# Designing a minibinder against a ribonuclease P protein

An exposed phenylalanine sits at the heart of this site on the ribonuclease P protein component from Bacteroidota, with a helix on one side and strands and basic residues on the other. A script made replacements in a 94-residue minibinder, each round starting from the best version so far, the working design. All structures and outcomes here were computed, with the predicted interfaces scored rather than measured.

Target sequence: MAVAMQTFRKNERLCSATEIDRLFREGKTLFRHPLKLIWLPAAWEGPPVVKVIISVPKRNFRHAVSRNRIRRMIRECYRKNKWILSEGLGDQKCTLGLVFSGKEIPQYIKLEPIIIQLFRRLIQEHEKAAG

Starting binder: SRERLLEHIKRLAEGFQENNLDAAKEAIIEEKGIEPSEVTEAMILAGMFEFLMDVFSMAQEAIEENGEEDEYAELYKNEEEYEEVAKEVLEELQ

Predicted starting complex, target first:
């Protein structure tokens, strides 16, 4: 049960430059150091509720090993906490970008509360737009 | 072409101004520990530059993972050219 809710499948990945471009052009950004979250309401048939991409900029971390370590950490935070988005969005779908804006490799225990705060703020913004 | 890239980055910059300006100001205030009245246009333009480069980074990661051939993918293959054009767009906004 908990494991199934914490999966991260390929269909949950935002995969095209076109969709990413639209996300940045039309989406809204939330920030809590060292994460930026960009999100855009969307529509598609069937699961999932969210399509996400995680980015660790090469300009800040030139070694692939470091970027992969940070990316895996953010992915784990997302997997464990995406239920906040599923519950809060209801029937609304969204595309989501998570950008690591820090300059140092983070500690997981400090990163997870930040992603939770960002997710709850996303839901607050969604609820204000709905009404 | 470079003209197509320029037009595309201009649209991204417009999106930043329309949808992300307040969030950028919040980030500047928090990171620098300054008062809202101390936020300068130069700081905002630096934030817009980071936003534009974040688009490149994220799009490039998607292309590398999927080998995508959509029409936007070619705009995100050359970081040096993209960065040069992004700086050009920022200079026009001054």
């Amino acid at each position: 049960m908990a494991v199934a809710m914490q999966t991260f499948r390929k269909n949950e990945r935002l995969c095209s430059a076109t969709e990413i471009d639209r996300l940045f052009r039309e989406g809204k950004t939330l920030f809590r150091h060292p994460l930026k979250l960009i999100w855009l309401p969307a529509a598609w048939e069937g699961p999932p509720v969210v399509k996400v991409i995680i980015s660790v900029p090469k300009r800040n971390f030139r070694h692939a090993v470091s970027r992969n370590r940070i990316r895996r950490m953010i992915r784990e935070c997302y997997r464990k906490n995406k239920w906040i988005l599923s519950e809060g969005l209801g029937d609304q779908k969204c595309t989501l970008g998570l950008v690591f804006s820090g300059k140092e490799i983070p500690q997981y225990i400090k990163l997870e509360p930040i992603i939770i705060q960002l997710f709850r703020r996303l839901i607050q913004e969604h609820e204000k737009a709905a009404g | 072409s470079r003209e197509r890239l320029l037009e595309h980055i201009k649209r991204l910059a417009e999106g930043f101004q329309e949808n992300n300006l307040d969030a950028a100001k919040e980030a500047i205030i928090e990171e620098k520990g300054i008062e809202p009245s101390e936020v300068t246009e130069a700081m905002i333009l630096a934030g817009m530059f980071e936003f534009l480069m974040d688009v490149f980074s994220m799009a490039q990661e998607a292309i590398e993972e999927n080998g995508e051939e959509d029409e936007y993918a070619e705009l995100y293959k050359n970081e040096e050219e993209y960065e040069e054009v992004a700086k050009e767009v920022l200079e026009e906004l001054q």

Initially, binder F51, D54, V55 and M58 in helix 2 surrounded that phenylalanine, target F24. Replacements below always refer to the binder.

## Round 1: N78D

N78D left predicted binding essentially unchanged and was not kept. Neither side chain at this loop position touched the target steadily, so the new charge had no partner there.

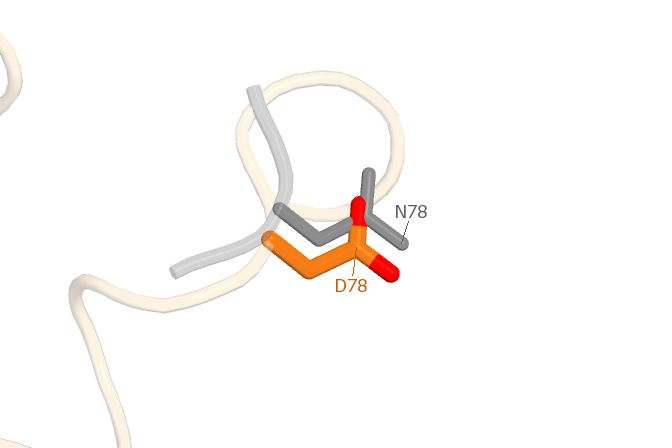
N78D, with no target residue close enough to draw; close-ups show old side chains in gray, new ones in orange and target residues in blue. Here and below, any dashes link polar atoms that lie close in one sampled model; the text follows the consensus of the predictions, so the two can differ.

## Round 2: N20L, E26R, E64L

Together, N20L, E26R and E64L were predicted to bind far worse. Leucine 20 could only rest against target T29, where asparagine had hydrogen-bonded to T29 and the G27 backbone. The other replacements removed salt bridges to target R121 and K58. Losing so much polar pairing probably explained the drop.

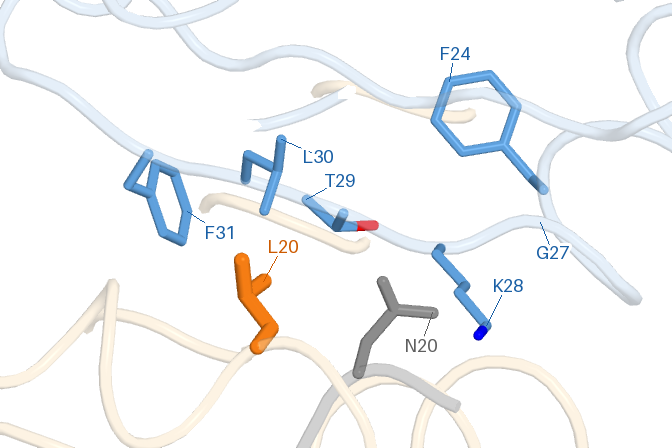
N20L beside target G27, K28 and T29.

## Round 3: N19H, E30I, E68P

N19H, E30I and E68P scored about level with the working design and were dropped. Position 19 traded a hydrogen bond to the target R25 backbone for packing against target E26, while positions 30 and 68 lost peripheral contacts that were apparently dispensable.

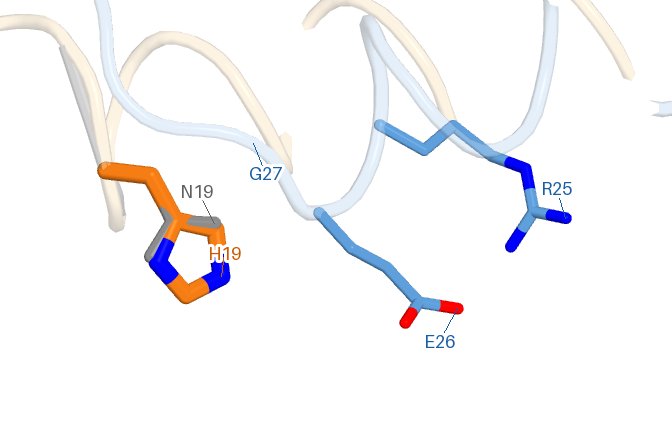
N19H near target R25, E26 and G27.

## Round 4: Y72Q

Y72Q was predicted to boost binding and entered the working design. Glutamine in helix 3 preserved tyrosine's packing against target A17 and T18 and added a hydrogen bond to target D21, which binder Y76 now also packed against. The flexible amide seemed better placed to meet that carboxylate.

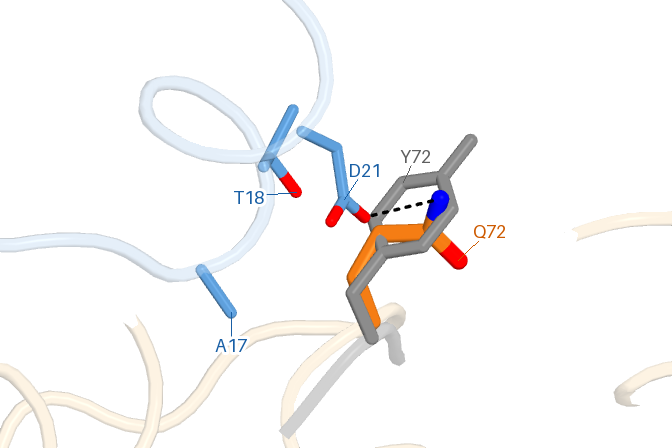
Y72Q with target A17, T18 and D21.

## Round 5: A23G

A23G made no appreciable difference to the score and was set aside. Removing the methyl group in helix 1 nearly erased its contact with target T29, but small gains elsewhere may have compensated.

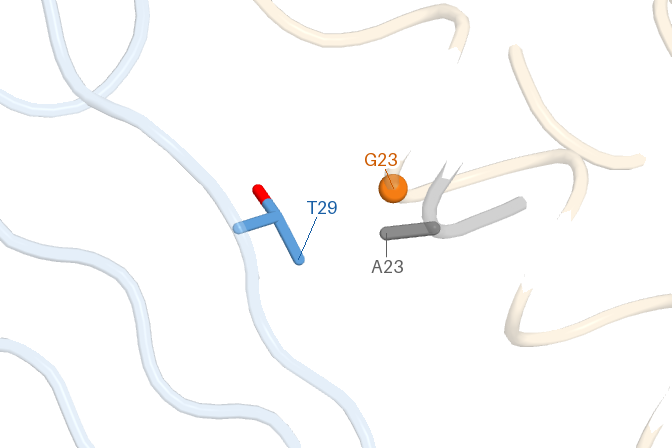
A23G opposite target T29.

## Round 6: H8K, G15E, D70N

With H8K, G15E and D70N, the binder was much less likely to bind, by the model. Lysine 8 formed a salt bridge with target D21, and glutamate 15 lay against target R25. However, loop position 70 lost its hydrogen bonds to target T18, and binder Q72 slipped off target A17 and T18, suggesting that this end of the interface had loosened.

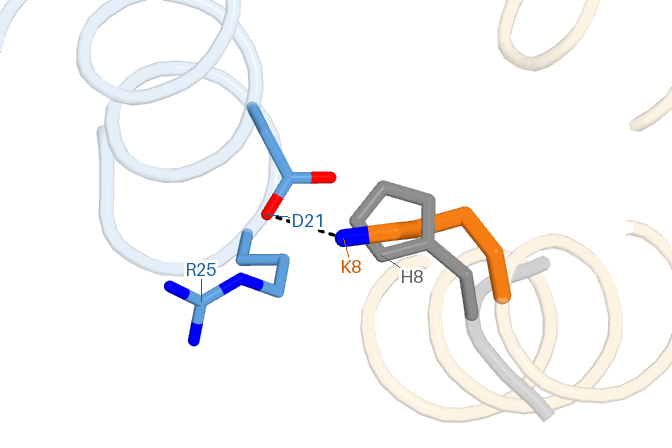
H8K near target D21 and R25.

## Round 7: V55M

V55M was neutral by the score, so valine stayed. Methionine reached beyond target F24 to I20 and D21, but binder Q72 lost its target contacts. The extra packing may simply have displaced an equally useful interaction.

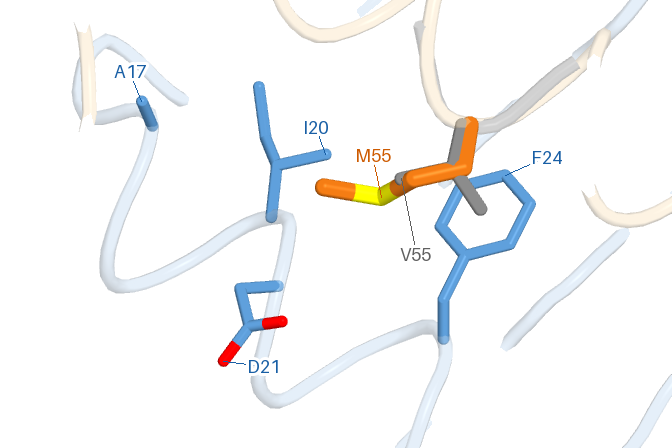
V55M among target I20, D21 and F24.

## Round 8: G15E, A27L, A59M

G15E, A27L and A59M were predicted to diminish binding. Glutamate 15 gained a salt bridge to target R25, leucine 27 still met target F31, and methionine 59 spread across target A17, I20 and D21. Binder H8 lost its hold on D21, perhaps because of crowding along the target helix.

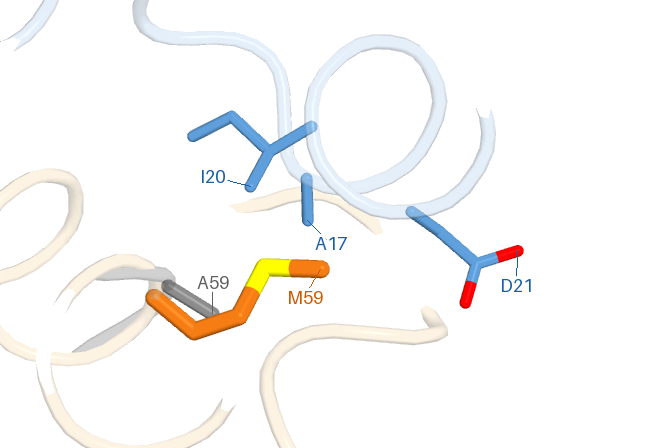
A59M facing target A17, I20 and D21.

## Round 9: G15A, N20D, F56Y

The combination of G15A, N20D and F56Y was superior by the score and was carried forward. Alanine 15 packed against target R25, which glycine had only grazed, and alanine generally stabilizes helices. Aspartate 20 retained a hydrogen bond to target T29, while position 56 still had no steady target contact. Their individual contributions remained unresolved.

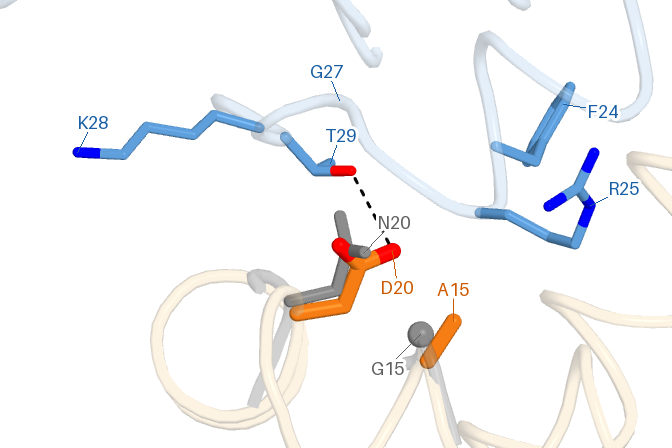
N20D and G15A near target R25, G27 and T29.

## Round 10: A23G, V55A, S57D

A23G, V55A and S57D were predicted to bind about as well as the working design, which stood. Glycine 23 left target T29, but alanine 55 still reached target F24. Aspartate 57 exchanged contacts with target S55 and P57 for a salt bridge to target R59, while binder E64 lost its own to target K58. Gains and losses plausibly cancelled.

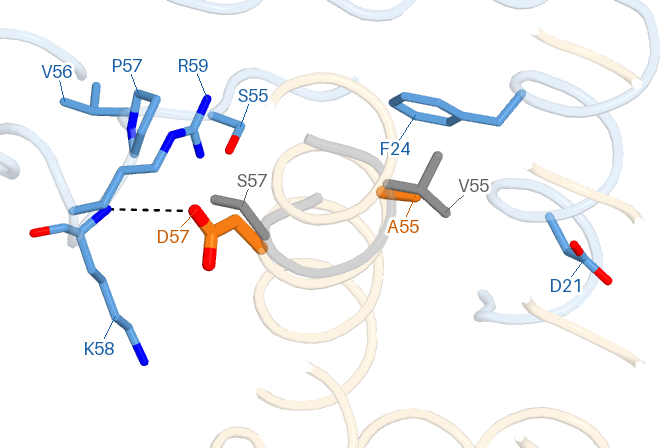
S57D and V55A with target F24, P57 and R59.

## Round 11: A15Y, E30Q, D70L

A15Y, E30Q and D70L proved far inferior by the score. The model could no longer place the binder reliably, so new contacts could not be read. Leucine could not have reproduced aspartate 70's hydrogen bonds to target S16 and T18, though bulk beside target R25 or the change beside target H33 might also have mattered.

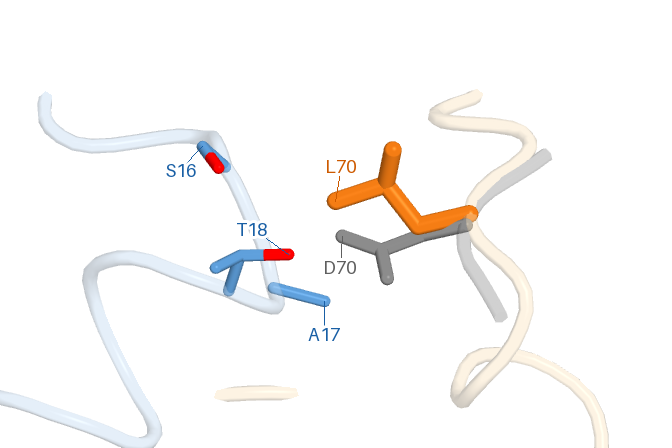
D70L and target S16, A17 and T18.

## Round 12: E30L, E50M, Q72M

The model rated the variant with E30L, E50M and Q72M less likely to bind. Leucine 30 lost contact with target H33. The methionines packed against their predecessors' partners but gave up a salt bridge to target R59 and a hydrogen bond to target D21. Nonpolar contact seemed a poor substitute beside these charged residues.

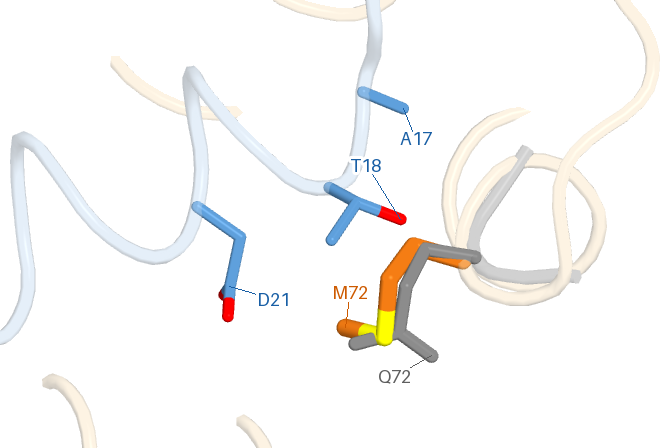
Q72M against target A17, T18 and D21.

## Round 13: G47V, F51W, S57D

G47V, F51W and S57D were predicted to bind better, and all three were adopted. Valine 47 created a contact with target F31, which binder A23 and A24 now also touched. Tryptophan 51 still covered target F24 and added packing and a hydrogen bond at target T29. Aspartate 57 paired with target R59 while staying against P57. Broader aromatic coverage and charge matching could both have helped.

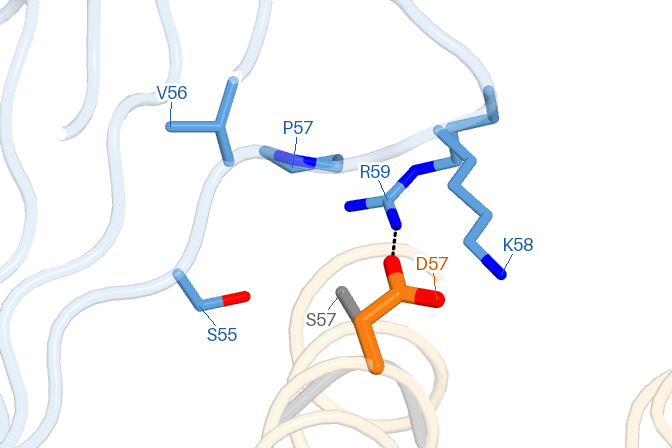
S57D beside target S55, P57 and R59.

## Round 14: A15L, E50K, Q72Y

A15L, E50K and Q72Y were predicted to diminish binding sharply. Leucine 15 still met target R25, but lysine 50 broke the salt bridge to target R59 and brought positive charge to a basic patch, a likely penalty. Tyrosine 72 surrendered the hydrogen bond to target D21, reversing round 4.

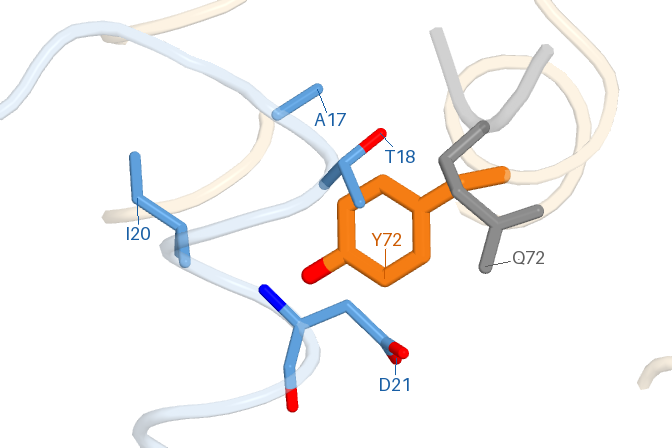
Q72Y near target A17, T18 and D21.

## Round 15: E14L, D20N, Y82F

The score barely moved with E14L, D20N and Y82F, and none was retained. Positions 14 and 82 had no steady target contact. Asparagine 20 reproduced aspartate's interactions with target T29, suggesting that hydrogen bonding mattered more there than charge.

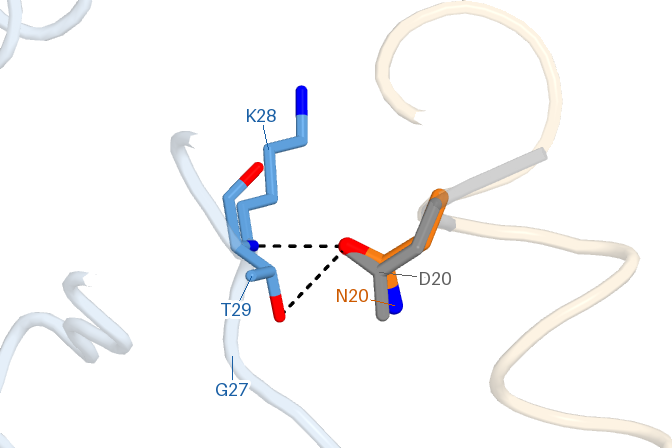
D20N alongside target G27, K28 and T29.

## Round 16: H8Y, L52T, V55M

H8Y, L52T and V55M were inferior by the score. Tyrosine 8 preserved histidine's contacts with target D21, and methionine 55 again reached target I20 and D21, but binder D20 partly released target T29. Position 52 had no steady target contact, so threonine may have disturbed the binder's own helix. The contacts did not settle the cause.

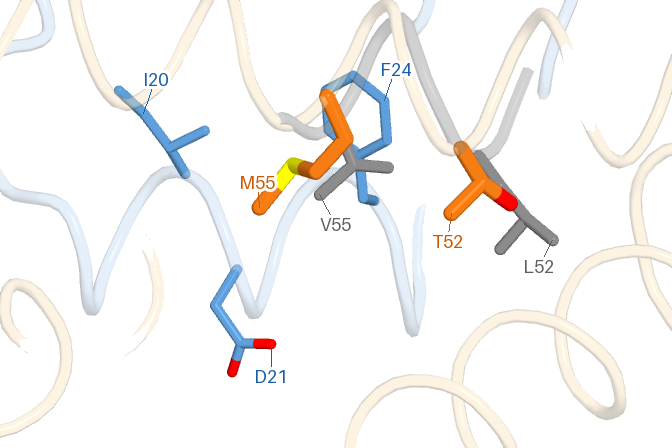
V55M and L52T, with target I20, D21 and F24.

## What this target wants

The best design came from round 13 and carried G15A, N20D, G47V, F51W, F56Y, S57D and Y72Q. It was predicted to bind far better than the start, with a confidently modelled interface.

Final binder: SRERLLEHIKRLAEAFQENDLDAAKEAIIEEKGIEPSEVTEAMILAVMFEWLMDVYDMAQEAIEENGEEDEQAELYKNEEEYEEVAKEVLEELQ

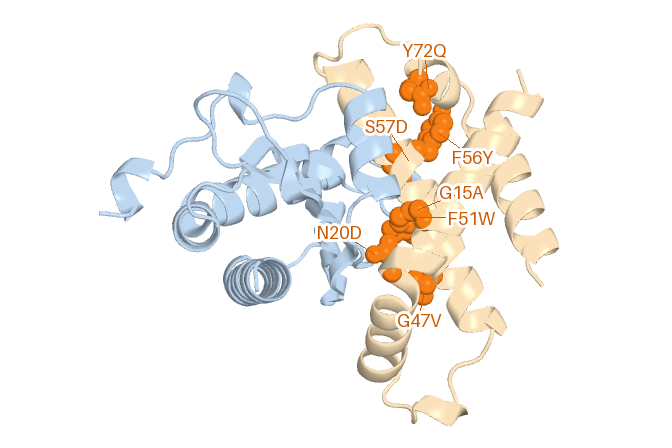
The final complex, with the target pale blue, the binder pale orange and side chains differing from the start as orange spheres.

The predictions favored a nonpolar center, with binder W51, V55 and M58 on target F24, and V47 plus small helix 1 residues on target F31. Acidic side chains lined the basic flank: binder E50, D54 and D57 faced target R59, while E61 and E65 met target R71 and R13. Hydrogen bonds secured the edges, with aspartate or asparagine at binder 20 for target T29, aspartate at 70 for target T18, and glutamine at 72 for target D21, the only gain isolated by a single replacement.

The predictions argued against trading those polar partners for hydrophobic ones or putting positive charge near target R59. Residues larger than alanine at binder 15, and any replacement of binder D70, appeared only in losing combinations, so both looked worth avoiding, although neither was tested alone.